Side-chain replacements in a minibinder against a 2Fe-2S ferredoxin-type protein

The target was a 2Fe-2S ferredoxin-type domain-containing protein from Pseudomonadota.

Target sequence: MPEVRVKGRDGTEQVLDAAEGTQLMETLRDSGLGVDGTCGGACSCGTCHVYVSAEWSARLPAKSEDEAMMLEALAEYVPLREGSRLSCQIRLEREVSGIVVEVAPAVE

Starting binder sequence: SIFEKMKRAIEELENGGDPKELLEEFERLHDEAVRQHGPFSFLNDPKYTDEEKEIMKRFMESFIAVIALARQ

This is the structural model for those sequences.
């Protein structure tokens, strides 16, 4: 089972077990970390925003243009970092077990 | 069409509609659009007209704005 190493908005660090082939957003949502899953992987809700560590960012597939556009729109409300991704766009395969993420601030 | 509904919801936001009611409407429209067209992946999809792409882009931007307003 892929593992996810996550730092919540309150600084709490956890290691979560995920089902292979699922979205990172689903694991984060089910763990009660304030990530909303209502977008269903649709790349439009912005509530699944995370910061992926630089090490792990280099190993992920490139963002689609649609994801990049959504992140650009989010920039007005939350700080972006180089590792900003929408967690609904990250599939948890065995190759990414141990991925390190931080839950980004909520849109407000 | 879903695009006409999106335009109407965007207009309601621009006209100062209640953010909490609008959030529910944006969520419903988002779910409907995903059912009809799949996940939002449209910038390079030739099946959408330029007008439809612009509406979807504005809808996504407005969705973020509505979320922000409803949480204040």
């Amino acid at each position: 089972m892929p593992e996810v190493r996550v730092k919540g908005r309150d600084g709490t660090e956890q290691v979560l077990d995920a089902a292979e082939g699922t979205q990172l957003m689903e694991t984060l949502r089910d763990s009660g970390l304030g990530v909303d899953g209502t977008c269903g992987g649709a790349c439009s809700c912005g509530t699944c925003h995370v910061y992926v560590s630089a090490e792990w960012s280099a190993r992920l597939p490139a963002k689609s243009e649609d994801e990049a556009m959504m992140l650009e729109a989010l920039a007005e409300y939350v700080p972006l970092r180089e590792g900003s991704r929408l967690s609904c766009q990250i599939r948890l395969e065995r190759e990414v077990s141990g991925i390190v993420v931080e839950v980004a601030p909520a849109v407000e | 069409s879903i695009f006409e509904k999106m335009k109407r919801a965007i207009e309601e936001l621009e006209n100062g509609g209640d953010p909490k009611e609008l959030l529910e409407e944006f969520e419903r429209l988002h779910d409907e659009a995903v059912r009809q067209h799949g996940p939002f992946s449209f910038l390079n999809d030739p099946k959408y007209t330029d007008e439809e792409k612009e509406i979807m882009k504005r809808f996504m931007e407005s969705f973020i704005a509505v979320i922000a307003l409803a949480r204040q």

All structures and effects on binding described here were predicted by computation, not measured.

Round 1. The binder received tyrosine in place of Pro39 and histidine in place of Leu43, both in a loop. Pro39 had touched target Ala42, while Leu43 had lain against target Glu65, Asp66 and Met69, its backbone hydrogen-bonded to Asp66. Predicted affinity decreased relative to the starting design, which remained the parent. Tyr39 still met Ala42, but His43 lost Glu65 and the hydrogen bond, although binder Ser41 gained a bond to Asp66. Either replacement could have been responsible.

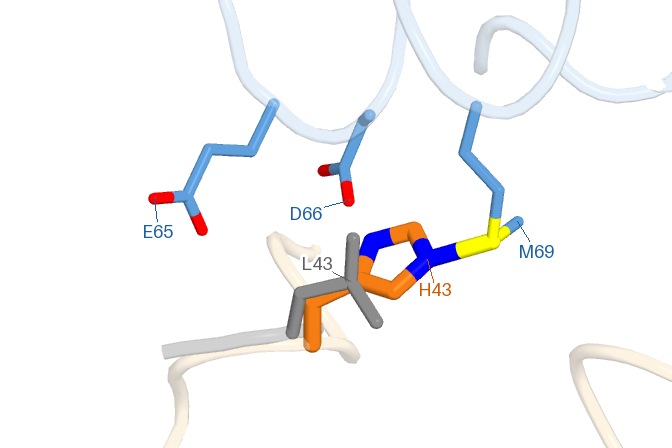
Histidine (orange) in place of Leu43 (gray), with target Glu65, Asp66 and Met69 (blue). Here and below, any dashes link polar atoms that lie close in one sampled model; the discussion ignores those that don't recur across predictions.

Round 2. Aspartate was introduced in place of Ser41, a binder loop residue that grazed target Asp66. The variant scored about level with the parent and was not kept. Asp41 lay near the like charge of Asp66, a repulsion perhaps tolerated because the contact was marginal.

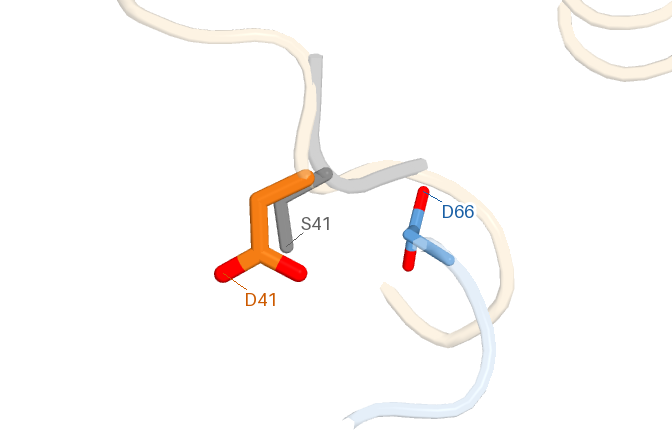
Aspartate in place of Ser41, with target Asp66.

Round 3. Binder helix 3 received glycine in place of Ala68, which had rested on target Tyr77 and Glu108, and lysine in place of Arg71, which had formed a salt bridge with target Asp36. The variant was predicted to bind far more weakly. It could not be placed reliably on the target. Glycine may have removed packing and destabilized the helix, but its effect was not separated from that of lysine.

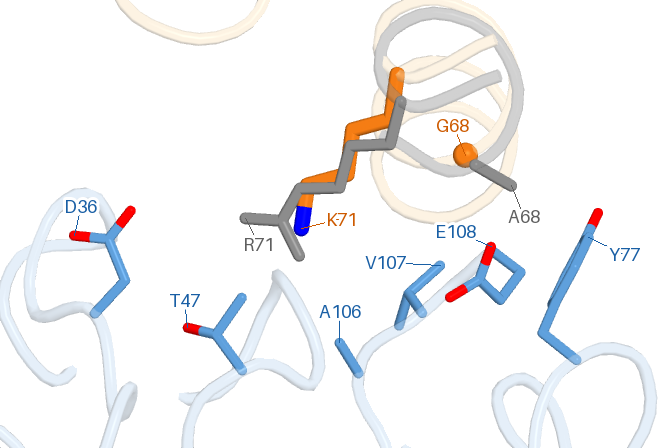
Glycine in place of Ala68 and lysine in place of Arg71, with target Asp36, Tyr77, Val107 and Glu108.

Round 4. Glutamine was tested alone in place of binder Arg71, the partner of target Asp36. Predicted affinity was essentially unchanged, and the parent was retained. Gln71 only brushed target Val107 and Glu108, while binder His30 gained packing against target Ser44. The salt bridge therefore appeared dispensable.

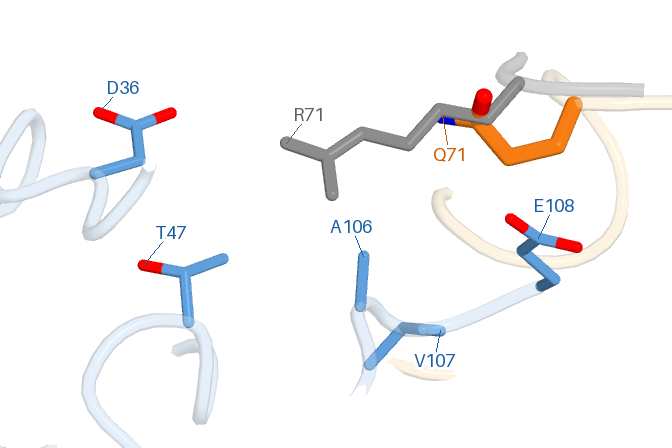
Glutamine in place of Arg71, with target Asp36, Val107 and Glu108.

Round 5. The binder carried aspartate in place of Leu43, which had contacted target Glu65, Asp66 and Met69, and glutamate in place of Arg71, which had paired with target Asp36. The predicted effect was negative. No dependable binding geometry emerged. Both replacements put negative charge at positions that had faced target carboxylates, making repulsion plausible at either site.

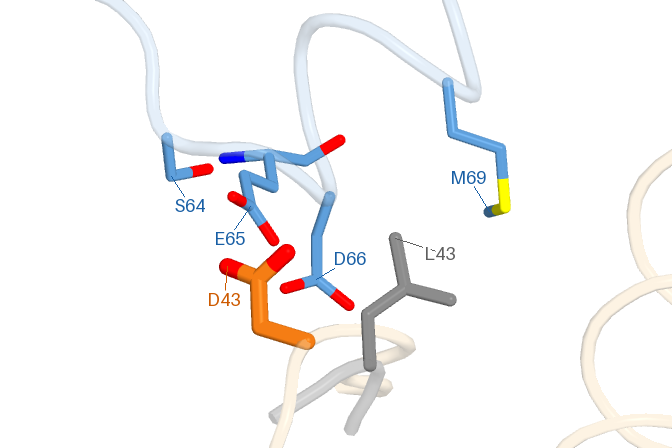
Aspartate in place of Leu43, superposed on the parent's pose, with target Glu65, Asp66 and Met69.

Round 6. Aspartate was put in place of Ile64, which had projected from binder helix 3 onto target Met70, Ala73, Leu74 and Tyr77. This variant scored far below the parent. Its position on the target was uncertain. A short, charged side chain would probably both lose the hydrophobic packing and be costly to strip of water against this nonpolar patch.

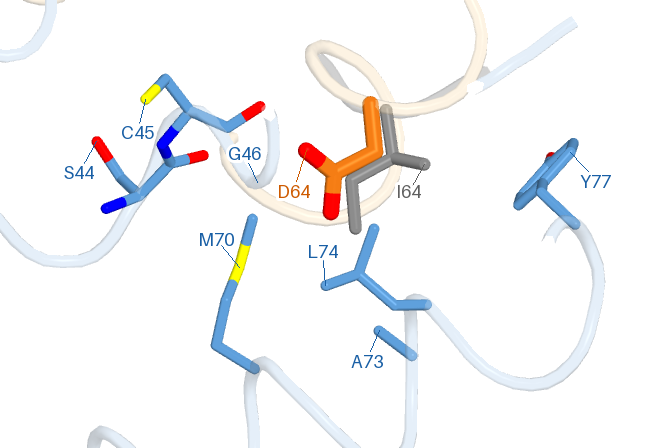
Aspartate in place of Ile64, superposed on the parent's pose, with target Met70, Ala73, Leu74 and Tyr77.

Round 7. Methionine was introduced in place of both binder Ile64, on the nonpolar patch around target Leu74, and binder Arg71, opposite target Asp36. Predicted affinity decreased sharply. The modelled complex was too uncertain to assign contacts. Since position 71 had tolerated glutamine, a poor fit of the longer, flexible side chain at 64 seemed likelier, though neither methionine was tested alone.

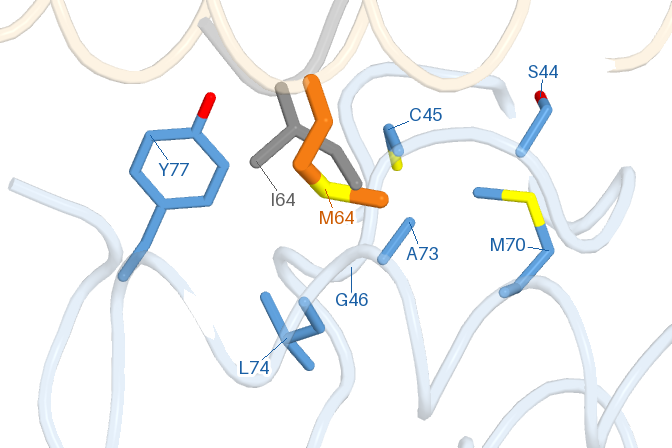
Methionine in place of Ile64, with target Met70, Ala73, Leu74 and Tyr77.

Round 8. The binder loop received asparagine in place of Phe42, which had leaned on target Met69 and made a backbone hydrogen bond to target Asp66. The variant underperformed the parent in silico. Asn42 kept the bond but lost Met69, and binder Leu43 lost target Glu65. New contacts of binder Phe63 with target Thr38 and binder Ile64 with target Cys45 apparently did not make up for the missing aromatic packing on methionine.

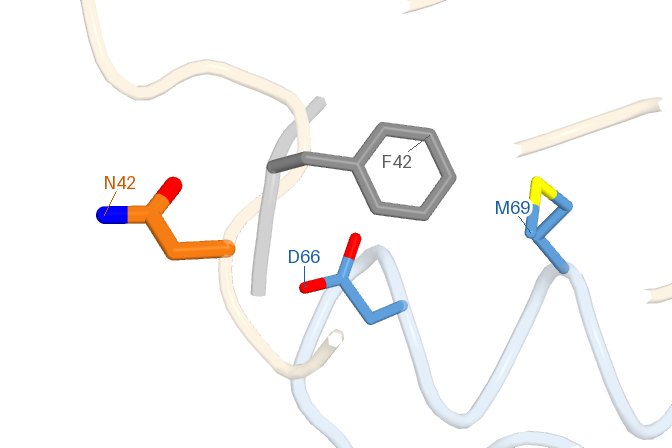
Asparagine in place of Phe42, with target Asp66 and Met69.

Round 9. Asparagine was put in place of both His30, in binder helix 2, and Ser41, in the loop. His30 had touched target Cys39 and Ala42 and hydrogen-bonded to target Ser44; Ser41 had grazed target Asp66. Predicted affinity increased greatly, and the variant became the parent. Asn30 kept the Ser44 bond and Cys39 contact and added a hydrogen bond to the Cys39 backbone, whereas Asn41 remained peripheral. Binder Phe63 gained target Thr38 and Cys39, and binder Ile64 exchanged target Ala73 for Val107. The smaller amide at 30 may have fitted this target loop more closely, although the round did not separate the two replacements.

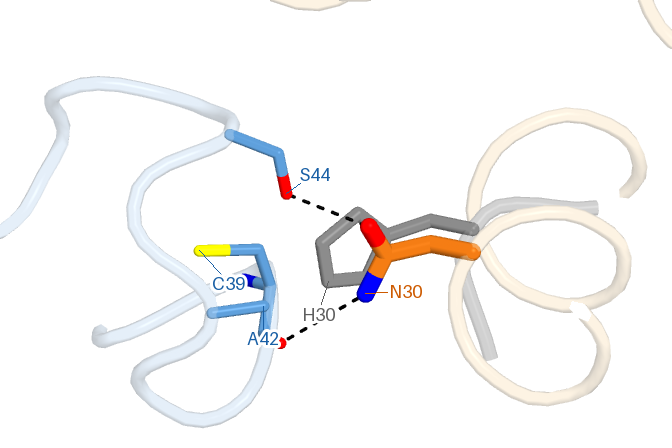
Asparagine in place of His30, with target Cys39, Ala42 and Ser44.

Round 10. Proline was tested in place of Ala65, which had scarcely reached target Tyr77 from binder helix 3. The variant scored below the new parent. Pro65 packed against Tyr77 and other contacts formed, but binder Glu27 and Pro39 lost target Thr38 and Ala42, respectively, and binder Asn44 lost its hydrogen bond to target Glu65. Proline, lacking a backbone amide hydrogen, probably distorted the helix and shifted the interface.

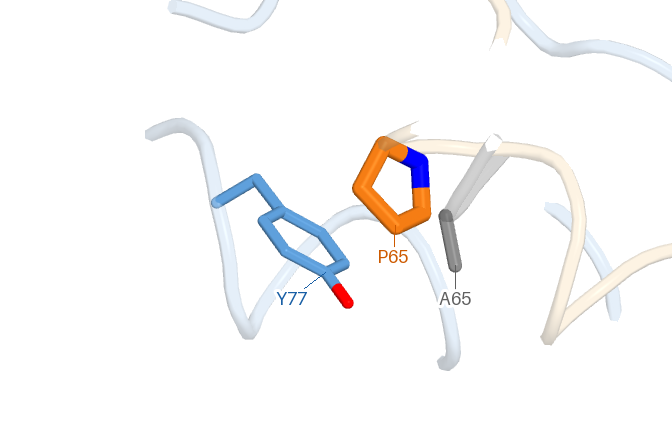
Proline in place of Ala65, with target Tyr77.

Round 11. The binder received leucine in place of Pro39, which had rested on target Ala42. It was predicted to bind more weakly. Leu39 only skimmed target Gly41 and Ala42, and binder Ile64 traded target Val107 for Cys45 and Ala73. The rigid proline ring may have helped to set the shape of the loop.

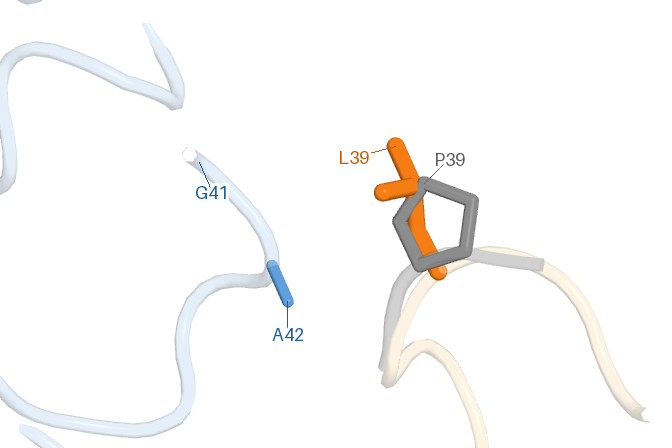
Leucine in place of Pro39, with target Gly41 and Ala42.

Round 12. Binder helix 3 carried glutamate in place of Ile64 and lysine in place of Ile67. Ile64 had contacted target Met70, Leu74, Tyr77 and Val107, and Ile67 had met target Thr38, Thr47 and Val107. The predicted effect was strongly negative. No reliable complex was obtained. Charges were probably ill suited to these packing sites, as aspartate had been at 64, but the contribution of lysine remained unknown.

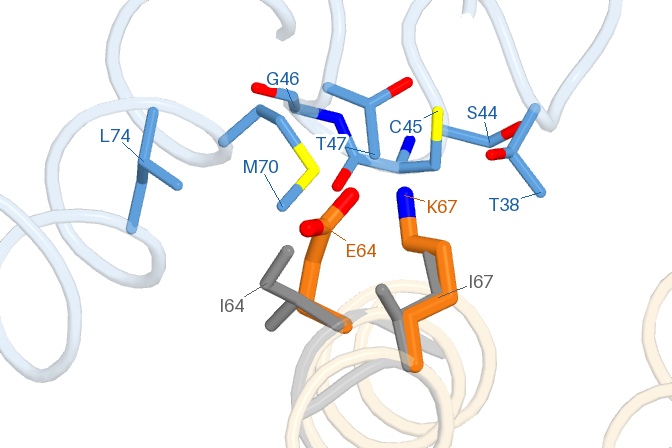
Glutamate in place of Ile64 and lysine in place of Ile67, superposed on the parent's pose, with target Thr38, Thr47, Met70 and Leu74.

Round 13. Glutamate was introduced in place of binder Leu43, which had spanned target Glu65, Asp66 and Met69. Predicted affinity decreased. Glu43 retained Glu65 and the backbone bond to Asp66 but lost Met69, while binder Pro39 and Phe63 lost target Ala42 and Cys39, respectively. Together with rounds 1 and 5, this suggested a preference for an aliphatic side chain that covered the methionine without bringing charge near the two acids.

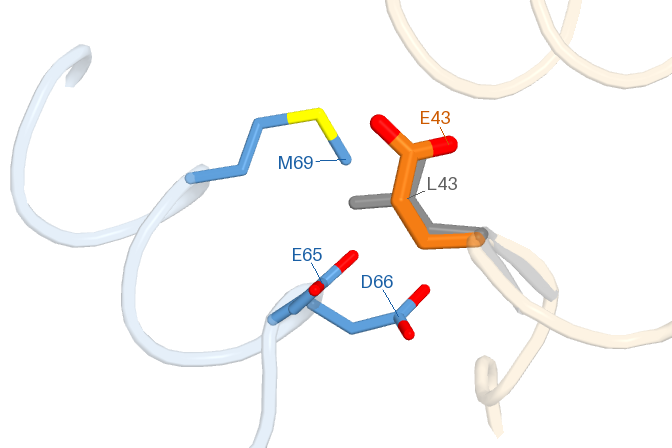
Glutamate in place of Leu43, with target Glu65, Asp66 and Met69.

Round 14. The binder received histidine in place of Asn30, which had hydrogen-bonded to target Cys39 and Ser44, and serine in place of Thr49, a loop residue without steady target contact. In silico, the variant underperformed the parent. His30 kept the Ser44 bond but not the bond to the Cys39 backbone, and binder Phe40 and Phe63 lost packing on target Ala42 and Cys39, respectively. Ser49 also made no steady contact, so the result pointed to a benefit from Asn30 without strictly isolating it.

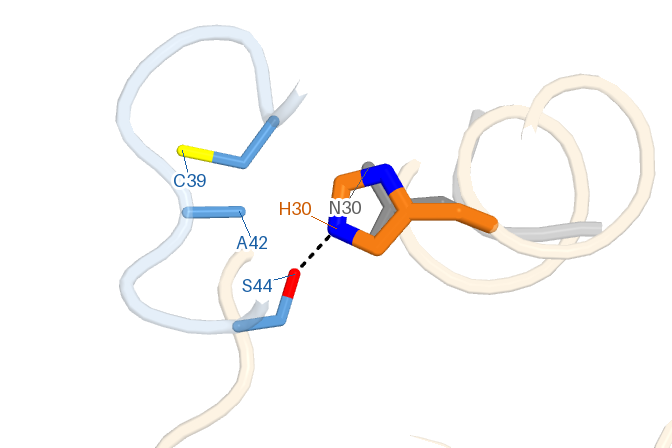
Histidine in place of Asn30, with target Cys39, Ala42 and Ser44.

Round 15. Leucine was put in place of Phe40, a binder loop residue that had covered target Ala42 and Ser44 and shared a backbone-to-backbone hydrogen bond with Ala42. The variant scored below the parent. Leu40 lost that bond and made only glancing contact with target Ala42, Ser44 and Asp66. The broad ring probably helped to hold the two loops together.

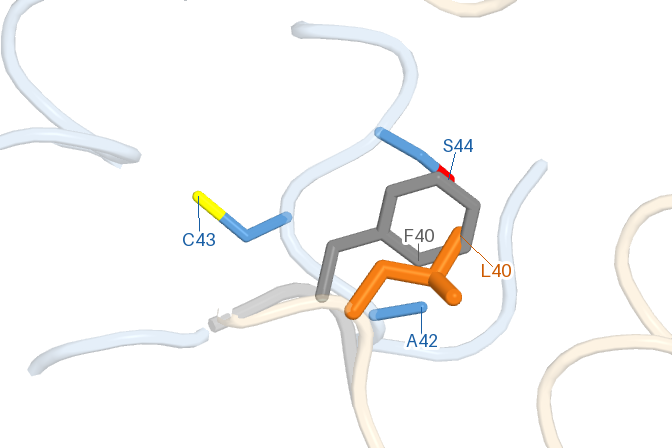
Leucine in place of Phe40, with target Ala42, Cys43 and Ser44.

Round 16. Glycine was tested in place of Asn44, a binder loop residue that had hydrogen-bonded to target Glu65. The variant was predicted to bind more tightly and became the parent. Gly44 bonded to Glu65 through its backbone, and binder Met60 gained target Asp66, although binder Pro39 and Ile67 lost target Ala42 and Val107, respectively. The conformational freedom of glycine may have let the main chain approach the glutamate with less strain.

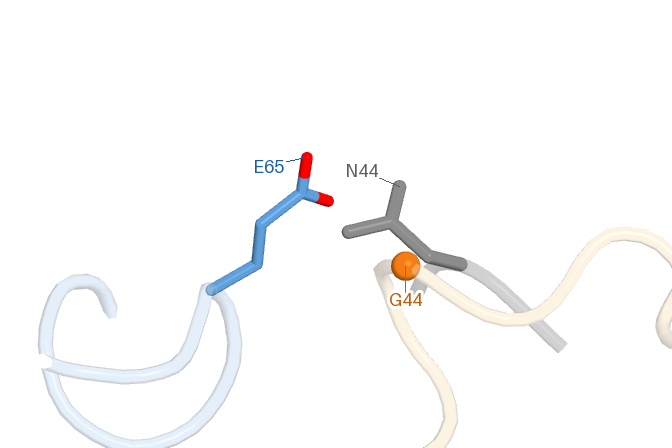
Glycine in place of Asn44, with target Glu65.

Round 17. Binder helix 3 received tyrosine in place of Ile64, which had sat against target Met70, Leu74, Tyr77 and Val107, and leucine in place of Ala65, which had brushed Tyr77. The variant scored far below the parent. Tyr64 kept those partners and added target Gly46, Leu65 packed against Tyr77, and binder Arg71 lost a hydrogen bond to the Val107 backbone. These contacts did not explain so large a decrease; crowding by either larger side chain was one possibility.

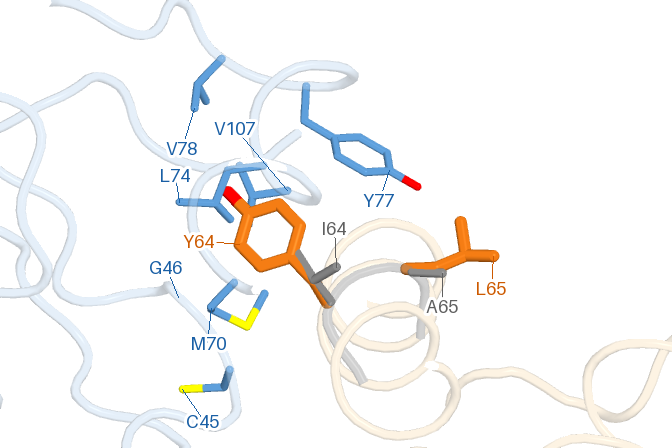
Tyrosine in place of Ile64 and leucine in place of Ala65, with target Gly46, Met70, Leu74, Tyr77 and Val107.

The best design was that of round 16, with asparagine in place of both His30 and Ser41 and glycine in place of Asn44. It scored far above the starting design, and its interface was predicted with confidence.

Final binder sequence: SIFEKMKRAIEELENGGDPKELLEEFERLNDEAVRQHGPFNFLGDPKYTDEEKEIMKRFMESFIAVIALARQ

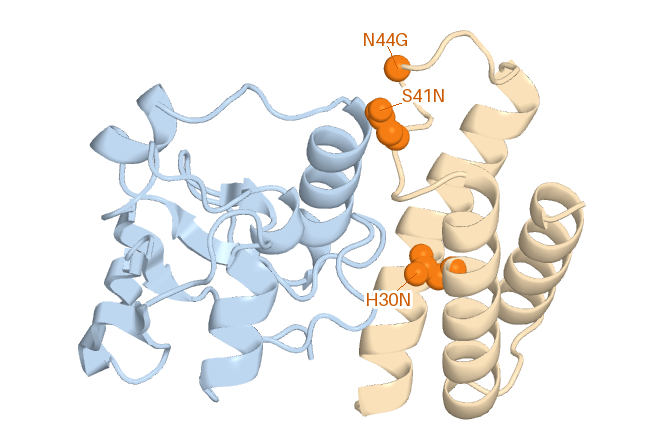
The final complex, with the target pale blue, the binder pale orange and side chains that differ from the start as orange spheres.

Overall, the predictions favored a hydrophobic face on binder helix 3. Ile64 met the nonpolar patch of target Met70, Leu74, Tyr77 and Val107, flanked by binder Met60 on target Met69 and Met70 and binder Ala68 on Tyr77. Binder Phe63 and Ile67 extended this face to the loop around target Thr38. Against that loop, the favored binder residues were a small amide at 30, bonding to target Ser44 and the Cys39 backbone, proline at 39 and an aromatic ring at 40. Opposite target Glu65, Asp66 and Met69, the predictions preferred phenylalanine at binder position 42, leucine at 43 and glycine at 44, all hydrogen-bonding through the backbone. Binder position 41 tolerated aspartate, and 71 tolerated glutamine.

The predictions disfavored acidic side chains at binder positions 43 and 64, loss of the rings at 40 and 42, and proline at 65 within the helix. Methionine or tyrosine at 64, leucine at 65, lysine at 67 and glycine at 68 also warranted caution, although each was tested only alongside another replacement.